# Shaping a minibinder for a DUF2750 domain-containing protein

The target is a DUF2750 domain-containing protein from Gammaproteobacteria: MSDTPNLDEVFFRLTSNDRYSQMVERLSQGQSIWTLADEQGCLLIQLSSDKVLPIWLSETQALQWAEKDYPDFKGLEISAVDWQEKWLPGMINDKFAVGAAPNMAGECIVSSAEEHAHDIQSV

The starting minibinder is: MSRSSSRRRRVRLTAAGRALVLRPSDRWEAIRRRLPPGATLDEFLAAVRAAPPGPSSFRVVERR

Predicted complex (target, then binder):
Amino acid sequence: MSDTPNLDEVFFRLTSNDRYSQMVERLSQGQSIWTLADEQGCLLIQLSSDKVLPIWLSETQALQWAEKDYPDFKGLEISAVDWQEKWLPGMINDKFAVGAAPNMAGECIVSSAEEHAHDIQSV
Amino acid sequence: MSRSSSRRRRVRLTAAGRALVLRPSDRWEAIRRRLPPGATLDEFLAAVRAAPPGPSSFRVVERR
Repeated sequence: MSDTPNLDEVFFRLTSNDRYSQMVERLSQGQSIWTLADEQGCLLIQLSSDKVLPIWLSETQALQWAEKDYPDFKGLEISAVDWQEKWLPGMINDKFAVGAAPNMAGECIVSSAEEHAHDIQSV
Repeated sequence: MSRSSSRRRRVRLTAAGRALVLRPSDRWEAIRRRLPPGATLDEFLAAVRAAPPGPSSFRVVERR
């Protein structure tokens, strides 16, 4: 047991706005993000009229979030380049949304893929 | 400046929301076909990460 807080636990305790801001900053700096996938594809959560792709800043964060409700899903790393050049353009075209690092209660900022892409370019 | 502040909102993504899967490209299927039938999900996802990315096309399927 360590006296120092786990960095992923510290991250989950940030506000949803702060987690979104850190994600955008890290993506602008070329850092990878992580989503959840099985053999059929990536987890997508229908929220009202939105289809939301959740993403996190580490594999551990994604797996901790998935443990209870989505135990068959595993982490899939997406580089900042692939996210910006391949994933986001397709998501904009098909109107998928981004769920920025849901915490253990499932709370997060949900952003359109277009707004998310704009925010990354604006850092 | 952001033109879409109304398009960012704080929500809760809970299990009550309908879960689907997003297939990021037909390359997903091509990679699956090249792997042995007994390949684990870890082996498959390692192959997905290692493959050069192509233009994404997306397909939404019902979760099994």

All structures and outcomes here are computed predictions, untested by experiment.

## The second helix and the central strand

What happens on changing phenylalanine 44 to lysine in the binder's second helix? The substitution is predicted to diminish binding sharply. Phe44 rests against target Glu39, which might seem to welcome a positive charge, but the variant cannot be reliably placed on the target. The starting design remains the incumbent, the best so far.

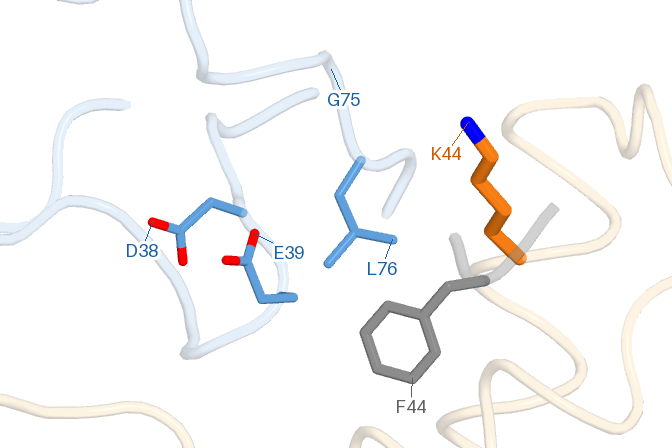
Phenylalanine 44 to lysine, overlaid on the earlier pose near target Glu39, with the old side chain gray, the new orange and target residues blue. These views use one predicted model apiece and draw its polar contacts as dashes; only those that persist from model to model count as bonds in the text.

How about leucine 20 to phenylalanine in the second, central strand? This is expected to hurt. Leu20 pairs its backbone with target Leu44 and touches target Lys51. A ring may be too bulky here, though the variant's pose is uncertain.

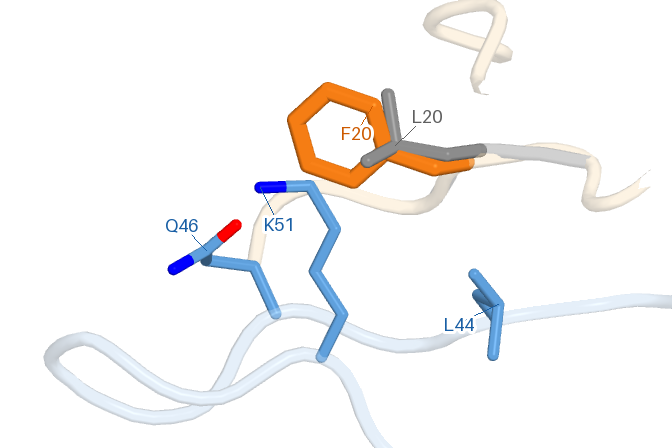
Leucine 20 to phenylalanine, beside target Leu44, Gln46 and Lys51.

What does glycine 17 to asparagine do in the preceding loop? It is predicted to stabilize the complex, and the variant becomes the incumbent. Gly17 only grazes target Gln46, whereas Asn17 hydrogen-bonds to that residue's backbone and lies against target Ile45. The small amide plausibly secures the loop along the target's strand.

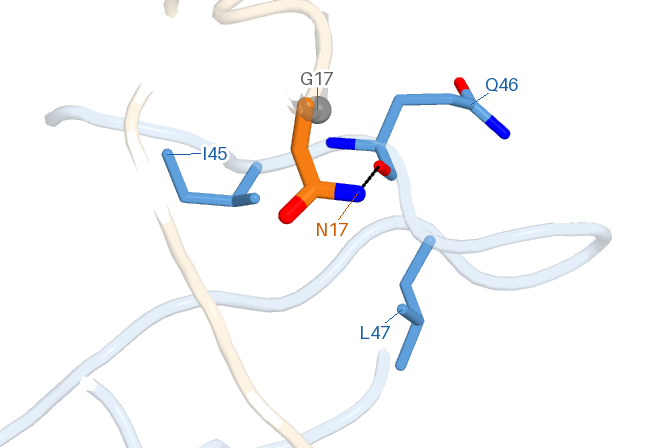
Glycine 17 to asparagine, beside target Ile45, Gln46 and Leu47.

## The strands, the first helix and their loops

What if arginine 12 to glutamate, in the first strand, accompanies phenylalanine 58 to leucine in a loop? Together they are predicted to diminish binding. Glu12 lacks arginine's hydrogen bond to the backbone of target Ala105. Leu58 retains target Phe96 but loses Trp87, Gly90 and Met91. Either loss could be responsible.

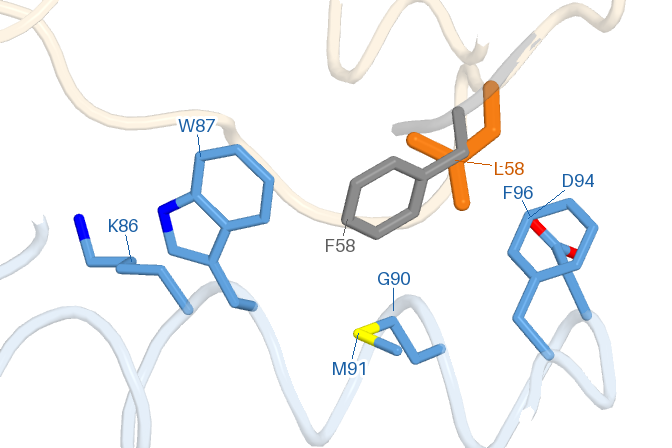
Phenylalanine 58 to leucine, near target Trp87, Met91 and Phe96.

How does tryptophan 28 to methionine fare in the first helix? It is expected to hurt badly. Trp28 nestles among target Ala37, Gln40, Gly41 and Leu76 and hydrogen-bonds to the target backbone at Glu39. No dependable pose emerges with methionine, perhaps because it offers neither a broad ring nor a side-chain hydrogen-bond donor.

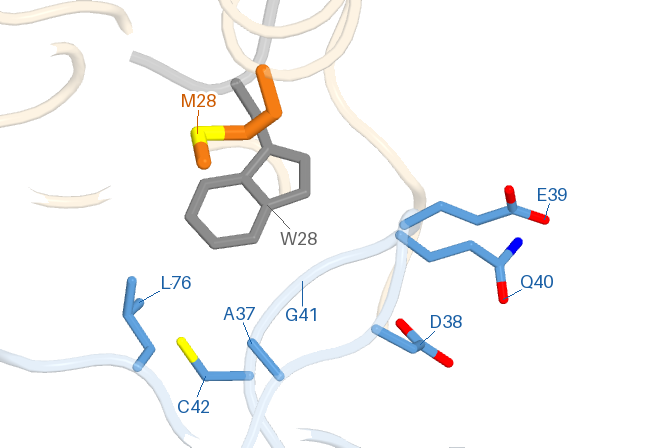
Tryptophan 28 to methionine, overlaid on the earlier pose near target Ala37, Glu39 and Leu76.

And proline 37 to aspartate, between the helices? Predicted binding is essentially unchanged, so the incumbent stays. Neither residue makes lasting contact with the target.

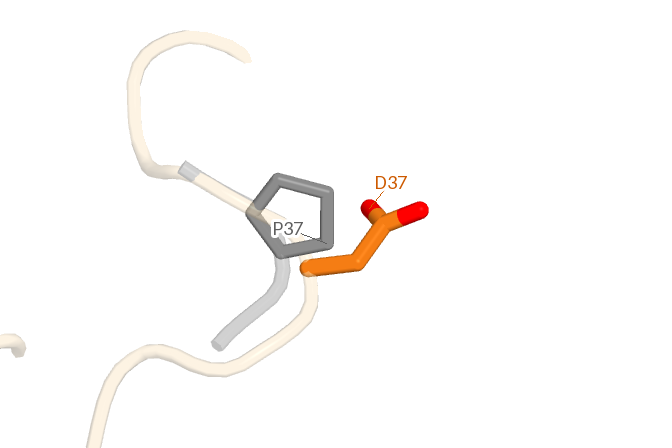
Proline 37 to aspartate, with no target residue close enough to draw.

What comes of valine 21 to arginine in the central strand, plus tryptophan 28 to isoleucine? The pair is predicted to destabilize the complex. Arg21 adds a salt bridge to target Asp38, but Ile28 loses tryptophan's contacts, and binder Leu41 also comes away from the target. Those losses may outweigh the new charge pair.

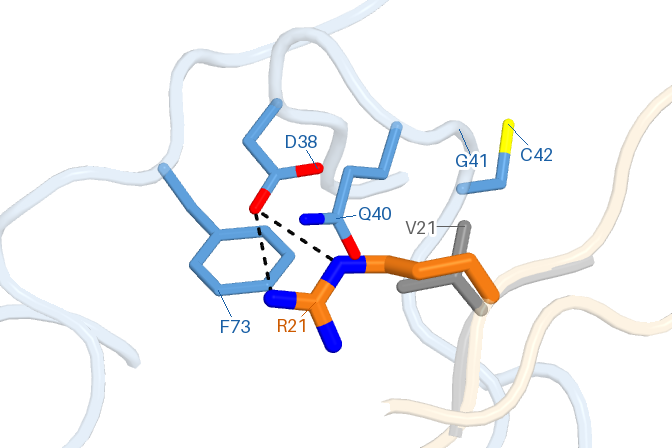
Valine 21 to arginine, beside target Asp38, Gln40 and Phe73.

What about two strand substitutions, valine 11 to methionine and leucine 20 to isoleucine? They are expected to hurt severely. Val11 fits against target Leu47 and Val110, and both original residues pair their backbones with target strands. Shape may matter as well as hydrophobicity, but the pose is too uncertain to show why.

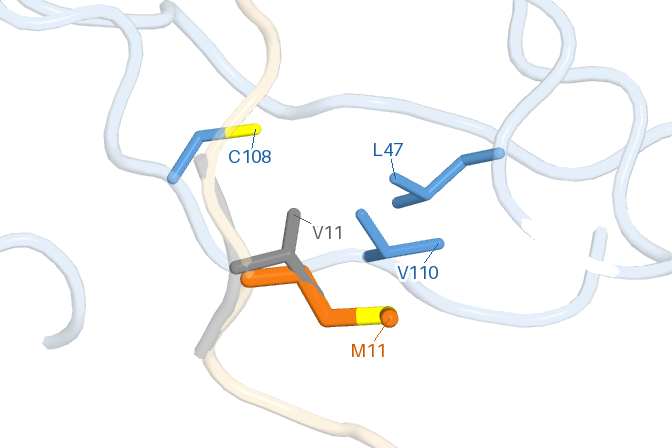
Valine 11 to methionine, near target Leu47, Cys108 and Val110.

What follows from arginine 10 to isoleucine in the first strand? Binding is expected to stay about level, and the incumbent keeps arginine. Both side chains lean on target Glu107, and isoleucine also reaches target Ile109 without evident benefit.

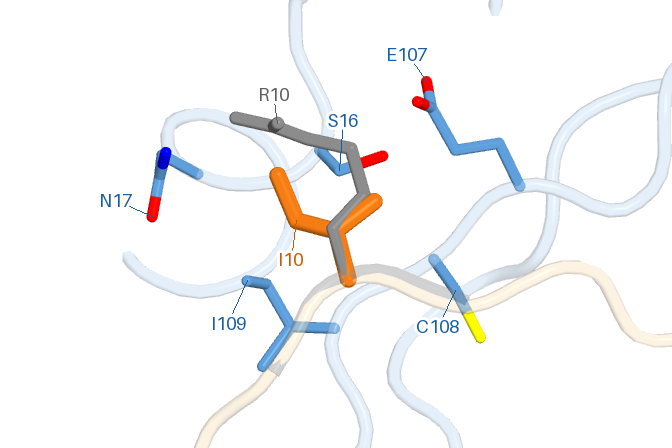
Arginine 10 to isoleucine, beside target Glu107 and Ile109.

How do two loop substitutions, proline 24 to tryptophan and proline 53 to tryptophan, play out? They are predicted to boost binding greatly, and both join Asn17 in the new incumbent. Pro24 touches target Trp87, but Trp24 instead settles among target Ala37, Gln40, Gly41, Cys42 and Leu76, hydrogen-bonding to the target backbone at Asp38, Glu39 and Gln40. It takes over the site held by binder Trp28, which now meets target Trp87.

Trp53 only brushes target Lys86, where proline touches both that residue and target Asp82. Trp24 therefore looks the likelier contributor, although neither substitution is tried alone.

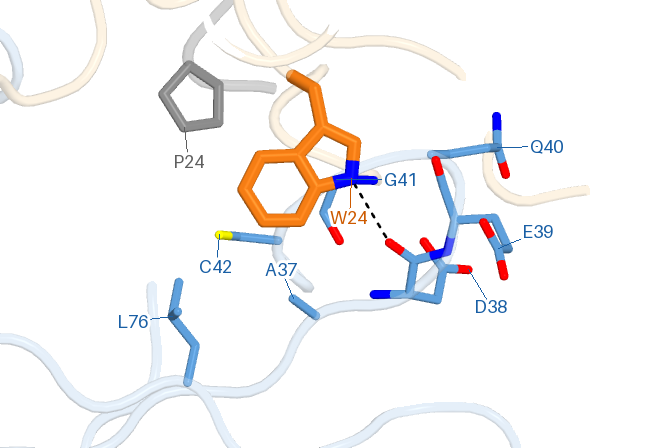
Proline 24 to tryptophan near target Ala37, Gln40 and Leu76, with the old binder overlaid on the new pose.

What does arginine 10 to methionine do in this setting? It is predicted to destabilize the complex markedly. In this incumbent, Arg10 forms a salt bridge with target Glu107, which Met10 gives up while touching target Ser16 and Ile109. The previous incumbent lacks that bridge, which may explain why isoleucine is tolerated there.

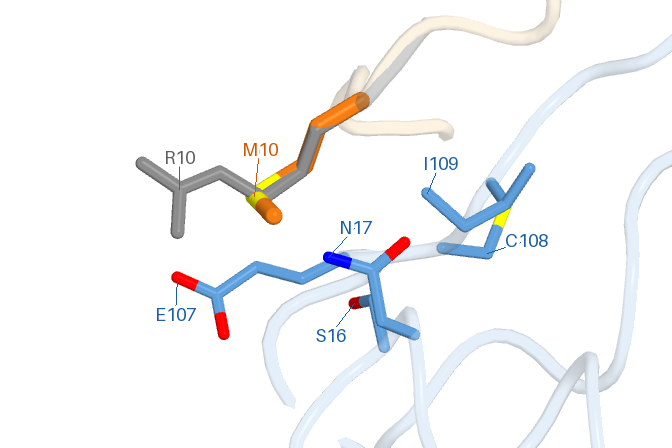
Arginine 10 to methionine, beside target Ser16, Glu107 and Ile109.

What if tryptophan 24 to serine comes with valine 60 to tyrosine in the third strand? The combination is predicted to diminish binding steeply. Little Ser24 holds none of tryptophan's contacts, while Tyr60 keeps target Lys51 but loses Leu44 and Phe96. Both positions surrender hydrophobic packing, so both may contribute.

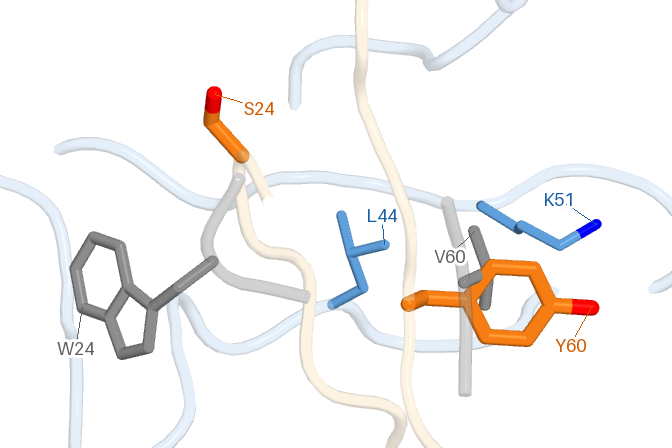
Tryptophan 24 to serine and valine 60 to tyrosine, with target Leu44 and Lys51 and the old binder overlaid on the new pose.

## The outer loops and the helix surfaces

How about arginine 8 to methionine and arginine 64 to lysine, in the terminal loops? This variant is expected to hurt considerably. Met8 preserves the packing against target Tyr20 and Ile109 but loses the salt bridge and hydrogen bond to target Glu115. Lys64 loses a hydrogen bond to target Gln40, scarcely reaching it. Packing alone apparently cannot replace these polar links.

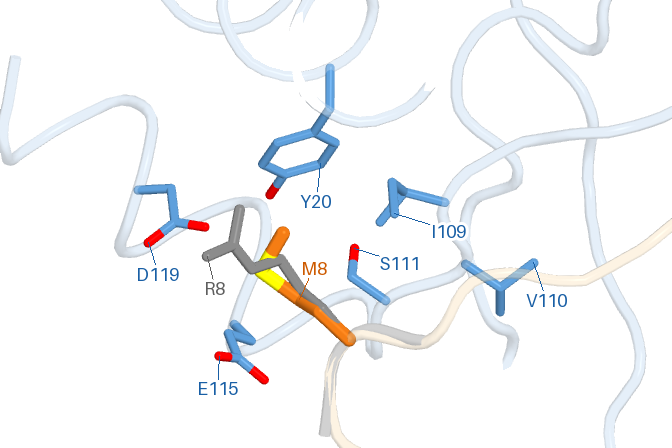
Arginine 8 to methionine, near target Tyr20, Ile109 and Glu115.

What results from proline 55 to asparagine and phenylalanine 58 to tyrosine, within one loop? They are predicted to destabilize the complex strongly. Tyr58 gains hydrogen bonds to target Gly90 and Asp94, but leaves target Met91, and both positions lose target Trp87. This patch seems to prefer nonpolar partners.

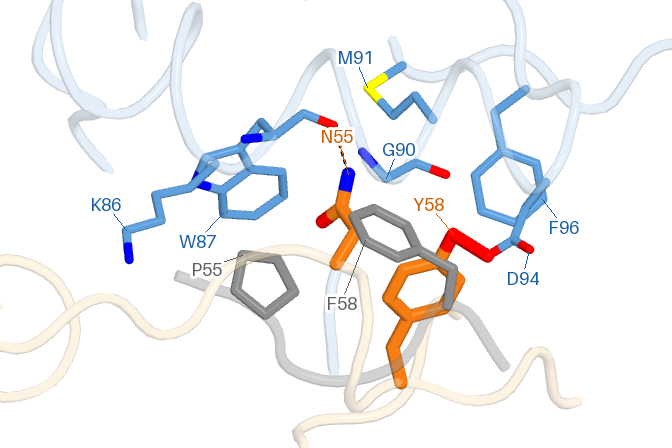
Proline 55 to asparagine and phenylalanine 58 to tyrosine, near target Trp87, Gly90 and Asp94.

And proline 55 to tyrosine alone? It is expected to hurt a great deal. Tyr55 trades target Trp87 for Lys86 and Pro89. Proline's compact, rigid ring may hold the loop in a shape that neither tyrosine nor asparagine supports.

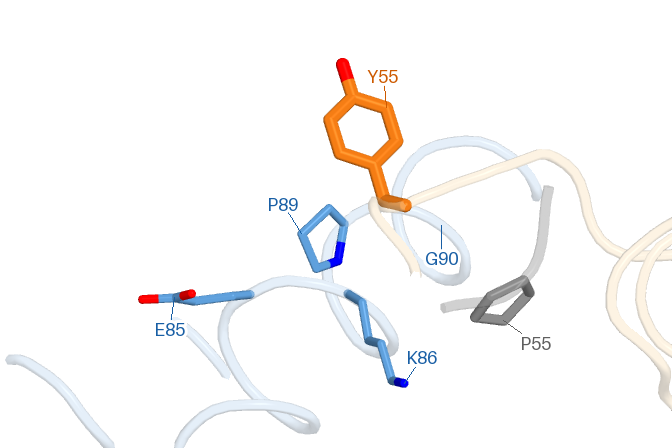
Proline 55 to tyrosine near target Lys86 and Pro89, with the old binder overlaid on the new pose.

What happens with leucine 41 to lysine in the second helix, plus phenylalanine 58 to alanine? These are predicted to diminish binding substantially. Lys41 finds a salt bridge with target Asp72 but leaves target Asp38 and Lys74. Ala58 barely reaches the target, and the lost aromatic packing may cost more than the bridge returns.

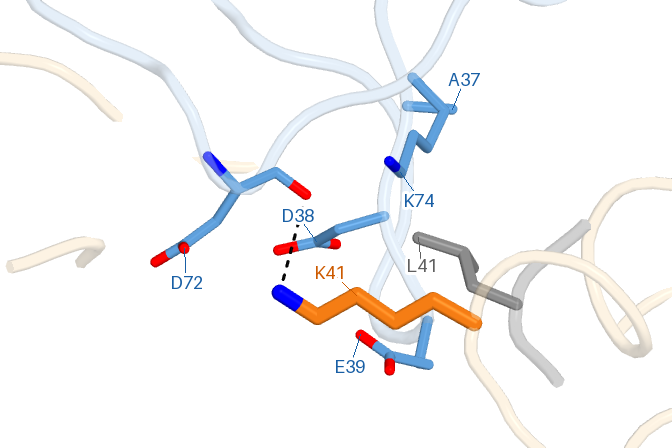
Leucine 41 to lysine, beside target Glu39, Asp72 and Lys74.

How does arginine 32 to tyrosine fare in the first helix? It is predicted to destabilize the complex greatly. Arg32 holds target Glu39 through a salt bridge and a hydrogen bond to its backbone. Neutral Tyr32 makes no persistent contact, suggesting that charge and reach matter here.

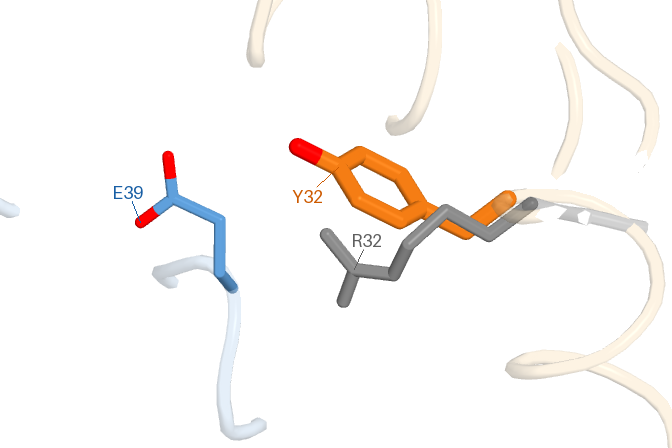
Arginine 32 to tyrosine, near target Glu39.

## The whole interface

The best design carries glycine 17 to asparagine, proline 24 to tryptophan and proline 53 to tryptophan, which together are predicted to boost binding greatly over the start.

Its sequence is: MSRSSSRRRRVRLTAANRALVLRWSDRWEAIRRRLPPGATLDEFLAAVRAAPWGPSSFRVVERR

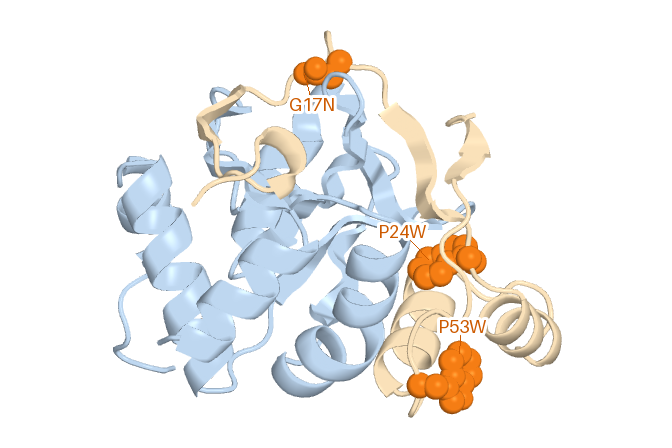
The final complex, with the target pale blue, the binder pale orange and side chains that differ from the start as orange spheres.

The predictions favor a binder whose backbone pairs with the target strands around Leu44 and Cys108, keeping binder Val11 and Leu20 and adding a small hydrogen-bonding amide at position 17. They favor tryptophan at the target's Ala37 and Leu76 site, supplied here by binder Trp24. Nonpolar binder residues Pro55, Phe58 and Val60 cover the patch around target Trp87 and Phe96, while binder arginines 8, 10 and 32 meet target Glu115, Glu107 and Glu39, respectively.

The same predictions argue against shrinking the aromatic anchors, replacing binder Phe44 with lysine, reshaping Val11 or Leu20, neutralizing salt-bridged arginines, or trading hydrophobic packing for polar contacts. Lessons drawn only from paired substitutions are the most tentative.